# Antibody Fv variants against a Trm112 family protein

The target is a Trm112 family protein from Nitrosarchaeum sp.

Target sequence: MNKTLIDILACPIDKNHPLELYEIKEKNNVVSEGVLFCPKCSRFYPIIEEIPIMLPDELRNKEQEIEFLTNNKRNLPEKIITMANPWHL

Starting Fv, with heavy chain (HC) and light chain (LC) each numbered sequentially: VH: EVQLVESGGGLVQPGGSLRLSCAASGFTYSYLDFHWVRQAPGKGLEWVASIYISYDDTSYADSVKGRFTISADTSKNTAYLQMNSLRAEDTAVYYCARPDLNGNYLDKSFTFFHYWGQGTLVTVSS VL: DIQMTQSPSSLSASVGDRVTITCRASQSIGRALAWYQQKPGKAPKLLIYSAKTLQSGVPSRFSGSRSGTDFTLTISSLQPEDFATYYCQQGLLFVPITFGQGTKVEIK

Folding the sequences together gives this model.
Amino acid sequence: MNKTLIDILACPIDKNHPLELYEIKEKNNVVSEGVLFCPKCSRFYPIIEEIPIMLPDELRNKEQEIEFLTNNKRNLPEKIITMANPWHL
Amino acid sequence: EVQLVESGGGLVQPGGSLRLSCAASGFTYSYLDFHWVRQAPGKGLEWVASIYISYDDTSYADSVKGRFTISADTSKNTAYLQMNSLRAEDTAVYYCARPDLNGNYLDKSFTFFHYWGQGTLVTVSS
Amino acid sequence: DIQMTQSPSSLSASVGDRVTITCRASQSIGRALAWYQQKPGKAPKLLIYSAKTLQSGVPSRFSGSRSGTDFTLTISSLQPEDFATYYCQQGLLFVPITFGQGTKVEIK
């Protein structure tokens, strides 16, 4: 994800803008792994392989996203890891 | 069999209006986005508008904002493009297009056009 | 907007030739890229999606590759039915959809 996309992306559920960006891996101003977080509804959206995964809950993969949070729990704040929607650790 | 069928094209004067329809059939899922892509004679493909039904959201190309409105009737599996204040540069074949959601998790984050209609011609001329 | 710069705008080739068409994104799109084939008077047909995945029913002589923001479509041995115009398209969700300008592949 190019960081400039934060200026145009909104929460797909409640349209809240701006989203909070939490970077895990970056190269050359491109976030390859991270989280977009909506402070209004507390939903998180993973960034995987440079792609922000901005899906509604019914299209998301709980098992894969729980694994993502587990692998990155040291790199993300508690409001995401233990308290975020639609699921957390 | 999956089909997209556009209708409503024709000849119209500048400043006029047309309503295009896209009837979808043979799809096995309810999360159905509709997209309009146009092609002016001898030109490339230009995205026009999208309706994302799962997100209750619409998006428009800058060239048509304020003049065109995309909508859908999910009970009829049909999308519409209301075109107002038509201009000569709106002359094109208008295609209805839809993604296939039968991909892996990451692929669902993309908008690709697996299915296309035959197109309907809109001519804006005096 | 994310701009897609496609090259060449046209090329002439013979049956059996290896053809390469390139597309460059103005910023990172990951693997959110598709390739389409269009013949005169017909709707576009999806060839490749997610940069490298071959659509069902598309011949294996078509392949896609990615290096950063540079994408290629390759036809390993051009056939008579492959004379057409080819388009790339970026497909990031909630980003305005954009196509490359097209590449016309003609008989030499």
């Amino acid at each position: 994800m190019n960081k400039t996309l934060i200026d145009i992306l909104a929460c797909p559920i409640d349209k809240n803008h701006p989203l909070e960006l939490y970077e895990i891996k970056e190269k050359n101003n491109v976030v390859s792994e991270g989280v977009l977080f909506c402070p209004k509804c507390s939903r998180f959206y993973p960034i995987i392989e440079e792609i922000p995964i901005m899906l509604p809950d019914e299209l998301r993969n709980k098992e894969q996203e729980i694994e993502f949070l587990t692998n990155n729990k040291r790199n993300l704040p508690e409001k995401i890891i233990t308290m975020a929607n639609p699921w957390h650790l | 069999e999956v089909q997209l069928v556009e209708s409503g094209g024709g000849l119209v004067q500048p400043g006029g209006s047309l309503r295009l329809s896209c009837a979808a059939s043979g799809f096995t899922y309810s999360y159905l986005d509709f997209h309009w892509v146009r092609q002016a004679p001898g030109k490339g493909l230009e995205w026009v508008a999208s309706i994302y039904i799962s997100y209750d959201d619409t998006s428009y190309a800058d060239s048509v904002k304020g003049r065109f409105t995309i909508s859908a009737d999910t009970s009829k599996n049909t999308a519409y493009l209301q075109m107002n204040s038509l201009r000569a540069e709106d002359t094109a074949v208008y295609y209805c297009a839809r993604p296939d959601l039968n991909g892996n998790y990451l692929d669902k984050s993309f908008t690709f056009f697996h299915y296309w209609g035959q197109g309907t011609l809109v001519t804006v001329s005096s | 907007d994310i701009q897609m710069t496609q090259s060449p705008s046209s090329l002439s080739a013979s049956v059996g030739d290896r053809v390469t068409i390139t597309c460059r994104a103005s910023q990172s799109i990951g693997r959110a890229l598709a390739w389409y084939q269009q013949k005169p008077g017909k709707a576009p047909k999806l060839l490749i999606y997610s940069a490298k995945t071959l659509q069902s029913g598309v011949p294996s002589r078509f392949s896609g590759s990615r290096s950063g923001t540079d994408f290629t479509l390759t036809i390993s041995s051009l056939q008579p039915e492959d004379f057409a115009t080819y388009y790339c398209q970026q497909g990031l969700l909630f980003v305005p959809i954009t196509f490359g300008q097209g590449t016309k592949v003609e008989i030499k």

All structures and binding outcomes here are computed, and none has been tested by experiment.

## Variant 1: LC S28D, LC I29S, LC A32G

In CDR-L1, LC S28 contacts target V30 and hydrogen-bonds to target E50, while LC I29 and A32 graze target I51. The variant ranks lower than the starting design, which remains the baseline. LC D28 shifts to target N2, S29 brushes target L5, and G32 has no stable contact. Replacing a hydrogen-bond donor with an acid near a glutamate may be costly, though the smaller neighbors could also loosen the loop.

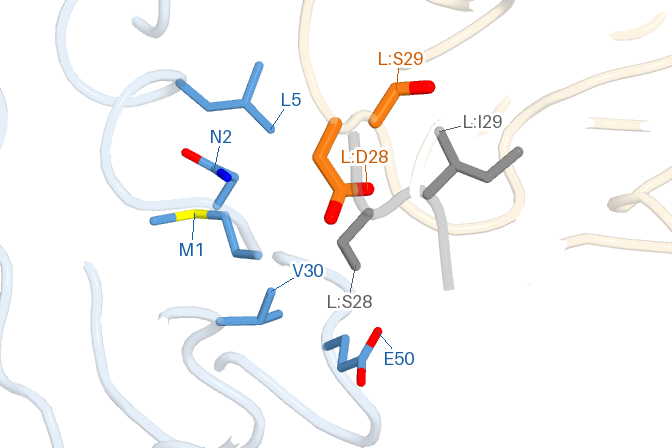
LC S28D and I29S near target N2, L5, V30 and E50, with old side chains in gray, new ones in orange and target residues in blue. Each close-up shows one of several predicted models, with close polar atoms joined by dashes; the text goes by what most predictions agree on, which may be fewer bonds.

## Variant 2: LC G30Q

LC G30 lightly touches target E49, E50 and I51. Computed binding goes down with glutamine. It only skims target E50 and I51, and LC S28 loses its hold on target V30 and E50, suggesting that a side chain here displaces CDR-L1.

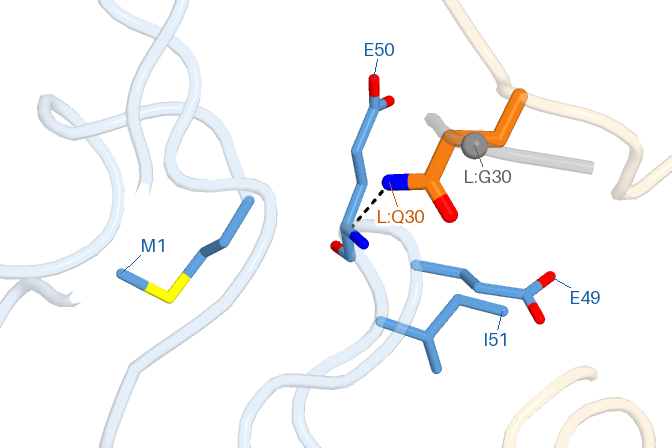
LC G30Q beside target E49, E50 and I51.

## Variant 3: HC S109H, LC R31K

HC S109 in CDR-H3 grazes target I51, P52, I53 and L55, and LC R31 forms a salt bridge with target E49. The pair is predicted to impair binding severely. No reliable pose emerges, so there are no new contacts to interpret. Histidine may be too bulky, or lysine a poor substitute for arginine's reach.

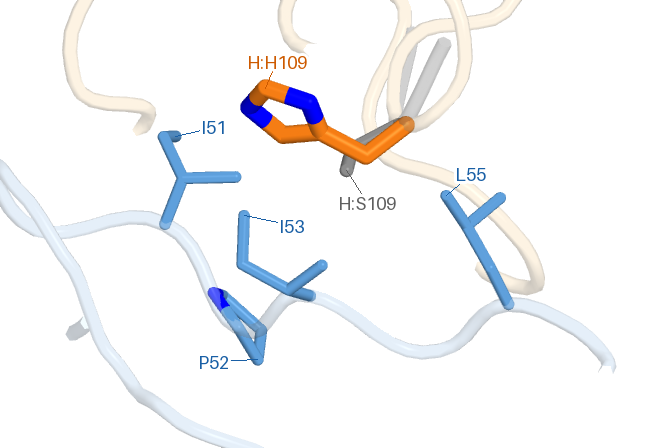
HC S109H with target I51, P52, I53 and L55.

## Variant 4: HC F110L

HC F110 rests against target I51. Leucine outperforms it in silico, and this variant becomes the baseline. The I51 contact persists, and HC S109 settles against target I53 and L55, although HC K108 leaves L55. The smaller side chain probably lets CDR-H3 sit closer to this hydrophobic stretch.

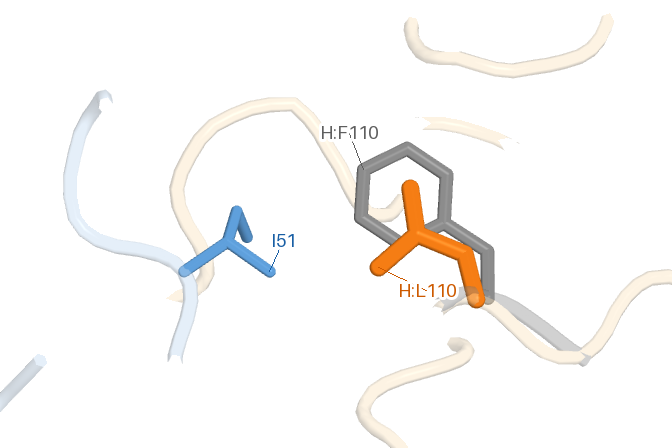
HC F110L next to target I51.

## Variant 5: HC S109A, LC V95I

HC S109 now lies against target I53 and L55, and LC V95 in CDR-L3 meets target L5. Together the mutations are predicted to strengthen binding, and both are kept. HC A109 holds the same contacts without a hydroxyl, while LC I95 extends to target L9. HC K108 returns to target L55, and HC D56 gains a backbone hydrogen bond with target K15. Both mutations plausibly suit their nonpolar surroundings, but their contributions cannot be separated.

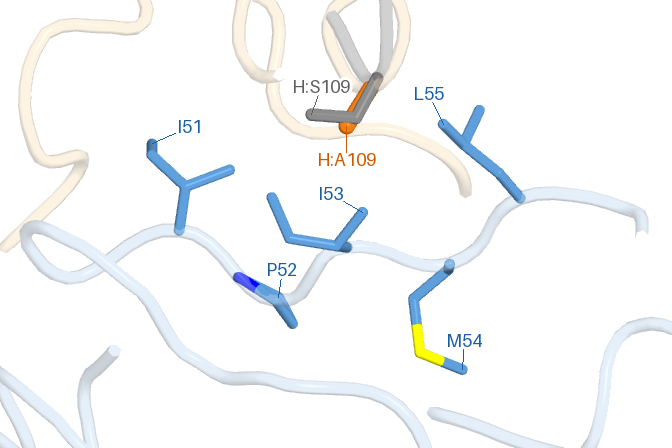
HC S109A along target I51 through L55.

## Variant 6: HC D57S, HC N104D, LC L92I

HC D57 brushes target K15, HC N104 has no persistent partner, and LC L92 skims target L5, I51 and P52. The ranking is essentially unchanged, so the baseline stays. HC S57 still brushes K15, HC D104 remains unengaged, and LC I92 grazes only L5. These positions seem peripheral.

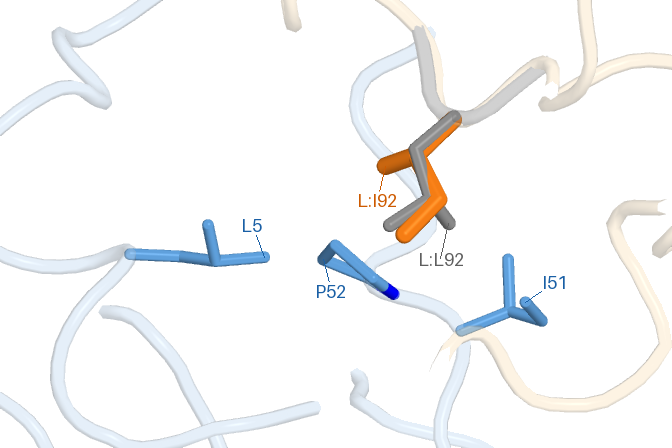
LC L92I near target L5, I51 and P52.

## Variant 7: HC S54Y

HC S54 in CDR-H2 makes glancing contact with target E58. Computed binding holds level, and the mutation is not adopted. Tyrosine lies against target P56 and E58, but the HC D56 bond to target K15 and the HC K108 contact with target L55 disappear. Gains and losses may cancel.

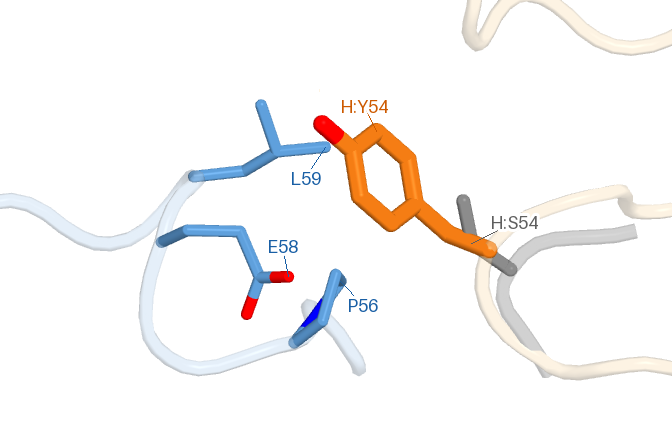
HC S54Y beside target P56, E58 and L59.

## Variant 8: HC K108L

HC K108 leans on target L55. With leucine the design ranks about the same, and lysine stays. The contact is preserved, which suggests that it depends on lysine's hydrocarbon stem more than its charge.

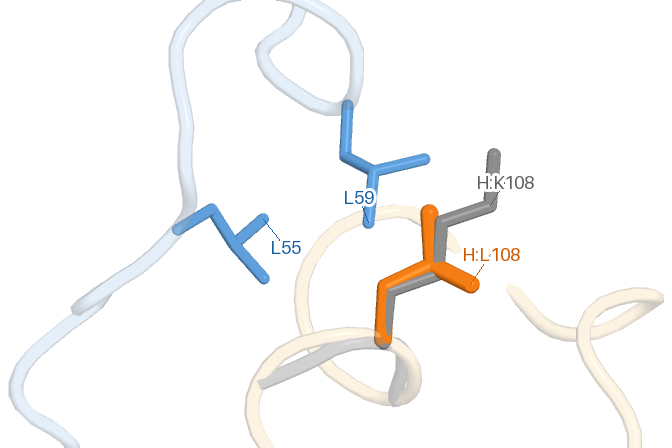
HC K108L with target L55 and L59.

## Variant 9: HC G103K, HC L106I, HC T111V

Within CDR-H3, HC L106 contacts target I48, E49 and I53, while HC G103 and T111 make no lasting contact. This combination ranks higher and becomes the baseline. HC I106 adds target I51, and HC K108 hydrogen-bonds to the backbone of target L59, though HC A109 loses target L55. Isoleucine's branching may fit the patch better, but HC K103 and V111, still without target contacts, could help by shaping the loop.

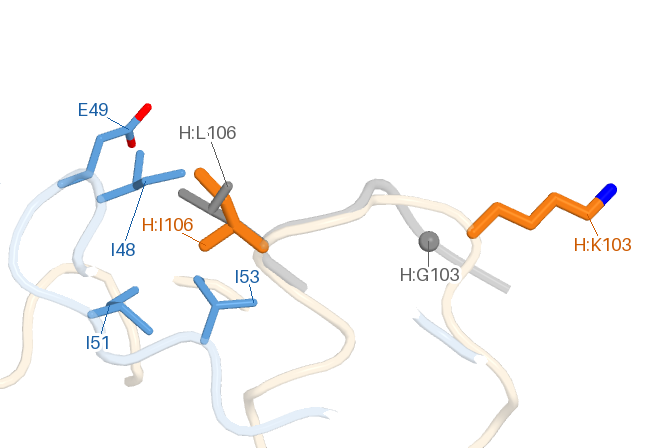
HC L106I and G103K, shown with target I48, E49, I51 and I53.

## Variant 10: HC D56Y, LC G30L

HC D56 shares a backbone hydrogen bond with target K15, and LC G30 sits lightly against target E49 through I51. Computed binding drops sharply. HC Y56 has no stable contact, whereas LC L30 reaches target M1, L5 and I51. HC Y105 loses target L55, and HC K108 loses its bond to target L59. Bulk at LC 30 may shift the whole pose, although the tyrosine could share the blame.

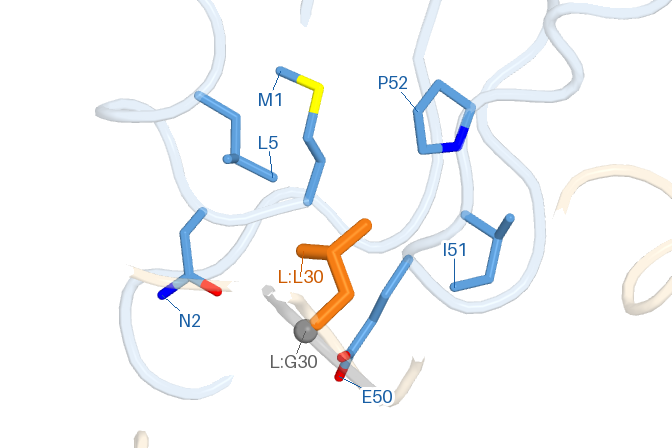
LC G30L near target M1, L5, E50 and I51, with the old binder overlaid on the new pose.

## Variant 11: LC G30F, LC I95V

LC G30 skims target E49 through I51, and LC I95 contacts target L5 and L9. The variant underperforms by a wide margin in silico. LC F30 presses against E49 through I51, LC V95 moves to target I8, and the HC K108 bond to target L59 is lost. Reverting to valine may contribute, but the recurring decline with side chains at LC 30 suggests that this spot needs glycine's size or flexibility.

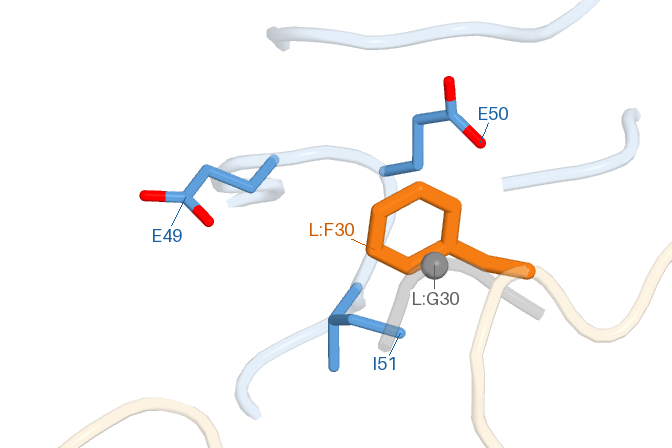
LC G30F against target E49, E50 and I51.

## Variant 12: LC L92I

LC L92 has only faint contact with target L5 and I51. Predicted binding is little changed, and the baseline stands. Isoleucine nestles against target I51 and P52, while HC Y55 loses its hydrogen bond to the backbone of target M54, perhaps offsetting the closer fit.

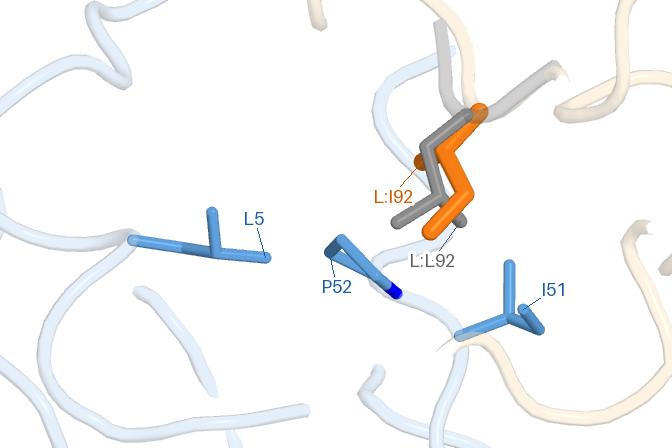
LC L92I with target L5, I51 and P52.

## Variant 13: HC A109G

HC A109 sits against target I53. Removing its methyl group is predicted to weaken binding. Glycine merely grazes target I51, P52 and I53, so the methyl probably fills a small hydrophobic space or steadies the loop.

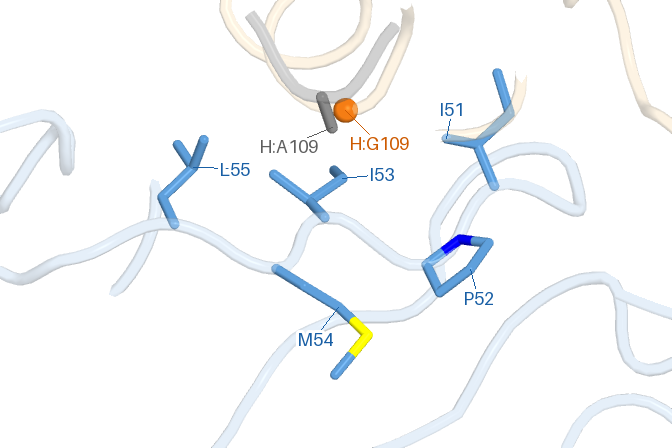
HC A109G alongside target I51 through L55.

## Variant 14: HC Y55W, LC S28D, LC L92V

HC Y55 contacts target P12, L55 and P56 and hydrogen-bonds to the backbone of target M54. LC S28 touches target V30 and bonds to target E50, while LC L92 brushes target L5 and I51. The design ranks below the baseline. HC W55 keeps the nonpolar contacts without the hydrogen bond, and LC V92 disengages. LC D28 meets target N2 and V30 but puts its negative charge near E50. Repulsion is a plausible cause, though no mutation is isolated.

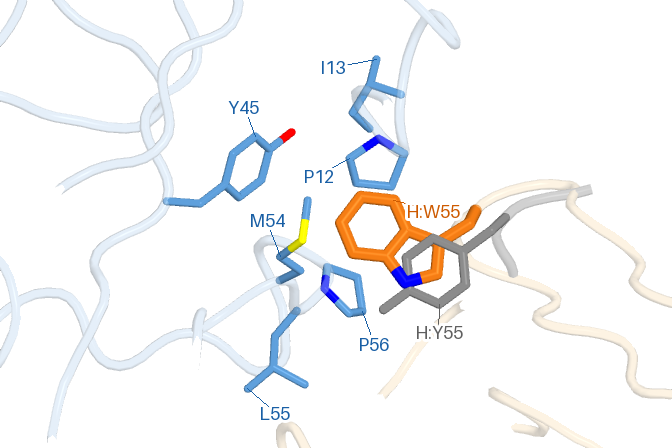
HC Y55W among target P12, M54, L55 and P56.

## Variant 15: HC L110Y, LC R31L, LC F94Y

HC L110 touches target I51, LC R31 pairs with target E49, and LC F94 lies against target P12 and M54. These mutations are predicted to impair binding greatly. Both tyrosines retain their predecessors' contacts, but LC L31 finds no partner, and HC I106 loses E49 and I51. The missing salt bridge is a likely cost, possibly compounded by the return of a ring at HC 110.

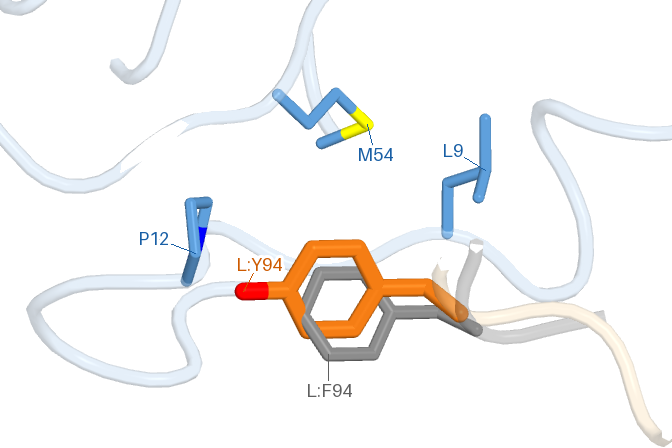
LC F94Y near target L9, P12 and M54.

## Variant 16: HC I106M

HC I106 spans target I48, E49, I51 and I53. Methionine performs comparably in silico and is not carried forward. It loses E49 but keeps the isoleucines, suggesting that hydrophobic coverage matters more than exact shape.

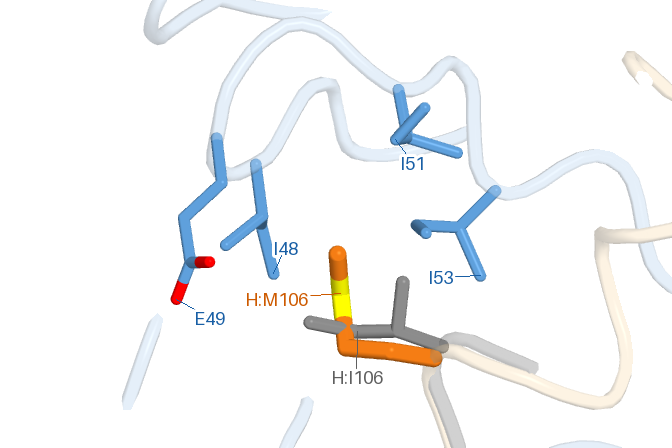
HC I106M with target I48, E49, I51 and I53.

## Variant 17: HC I106V, LC R31V, LC L93W

HC I106 covers target I48, E49, I51 and I53, LC R31 is salt-bridged to E49, and LC L93 contacts target M54. Computed binding falls steeply. HC V106 keeps the isoleucines, but both valines lack contact with E49. LC W93 only brushes M54, and LC F94 moves from target P12 and M54 to target L5, L9 and P52. The broken salt bridge and a rearranged CDR-L3 may both contribute.

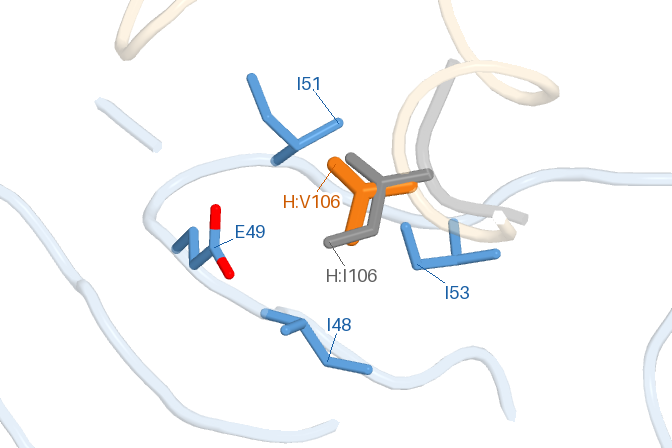
HC I106V beside target I48, E49, I51 and I53.

## Variant 18: LC L92V

LC L92 grazes target L5 and I51. Valine leaves the ranking about where it was, and the baseline is retained. It contacts target I51 and P52, as isoleucine does, so this position appears tolerant of branched aliphatic residues. Valine alone is therefore unlikely to explain the decline in variant 14.

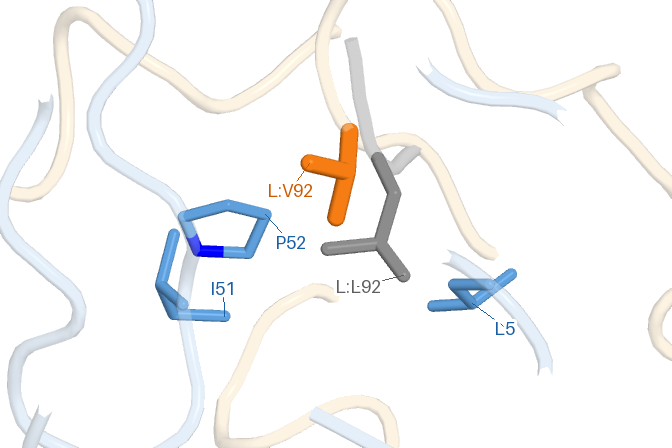
LC L92V near target L5, I51 and P52.

## Final design

Variant 9 is the best design overall, carrying HC G103K, L106I, S109A, F110L and T111V with LC V95I. It ranks far above the start, and its interface is predicted with confidence.

Final sequence: VH: EVQLVESGGGLVQPGGSLRLSCAASGFTYSYLDFHWVRQAPGKGLEWVASIYISYDDTSYADSVKGRFTISADTSKNTAYLQMNSLRAEDTAVYYCARPDLNKNYIDKALVFFHYWGQGTLVTVSS VL: DIQMTQSPSSLSASVGDRVTITCRASQSIGRALAWYQQKPGKAPKLLIYSAKTLQSGVPSRFSGSRSGTDFTLTISSLQPEDFATYYCQQGLLFIPITFGQGTKVEIK

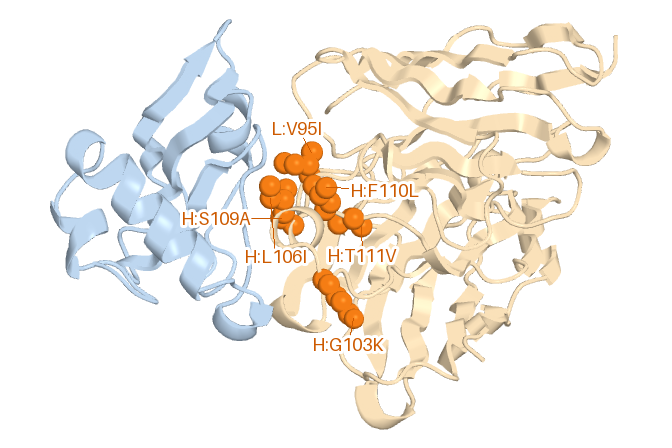
The final complex, with the target in pale blue, the binder in pale orange and side chains that differ from the start as orange spheres.

## What the target wants from a binder

The predictions favor aliphatic CDR-H3 residues against target I48, I51 and I53: isoleucine or methionine at HC 106, alanine at HC 109, and leucine over phenylalanine at HC 110. Nonpolar CDR-L3 residues extend this surface, with LC L93 and F94 on target M54 and LC I95 on target L5 and L9.

Tyrosines anchor the modelled interface. HC Y55 covers target P12, L55 and P56 and bonds to the M54 backbone. HC Y105, never mutated, reaches from target I53 and L55 to R60, N61 and Q64 and hydrogen-bonds to E65.

Acidic target E49 and E50 appear to prefer positive charges and hydrogen-bond donors, supplied by LC R31, framework LC R66 and LC S28. Every variant replacing LC R31 ranks far lower, even with lysine, though each carries other mutations.

The predictions also argue against an acid at LC 28, a side chain at LC 30, and glycine or possibly a bulky residue at HC 109. Added contacts alone, as at HC 54 and LC 92, bring no computed gain.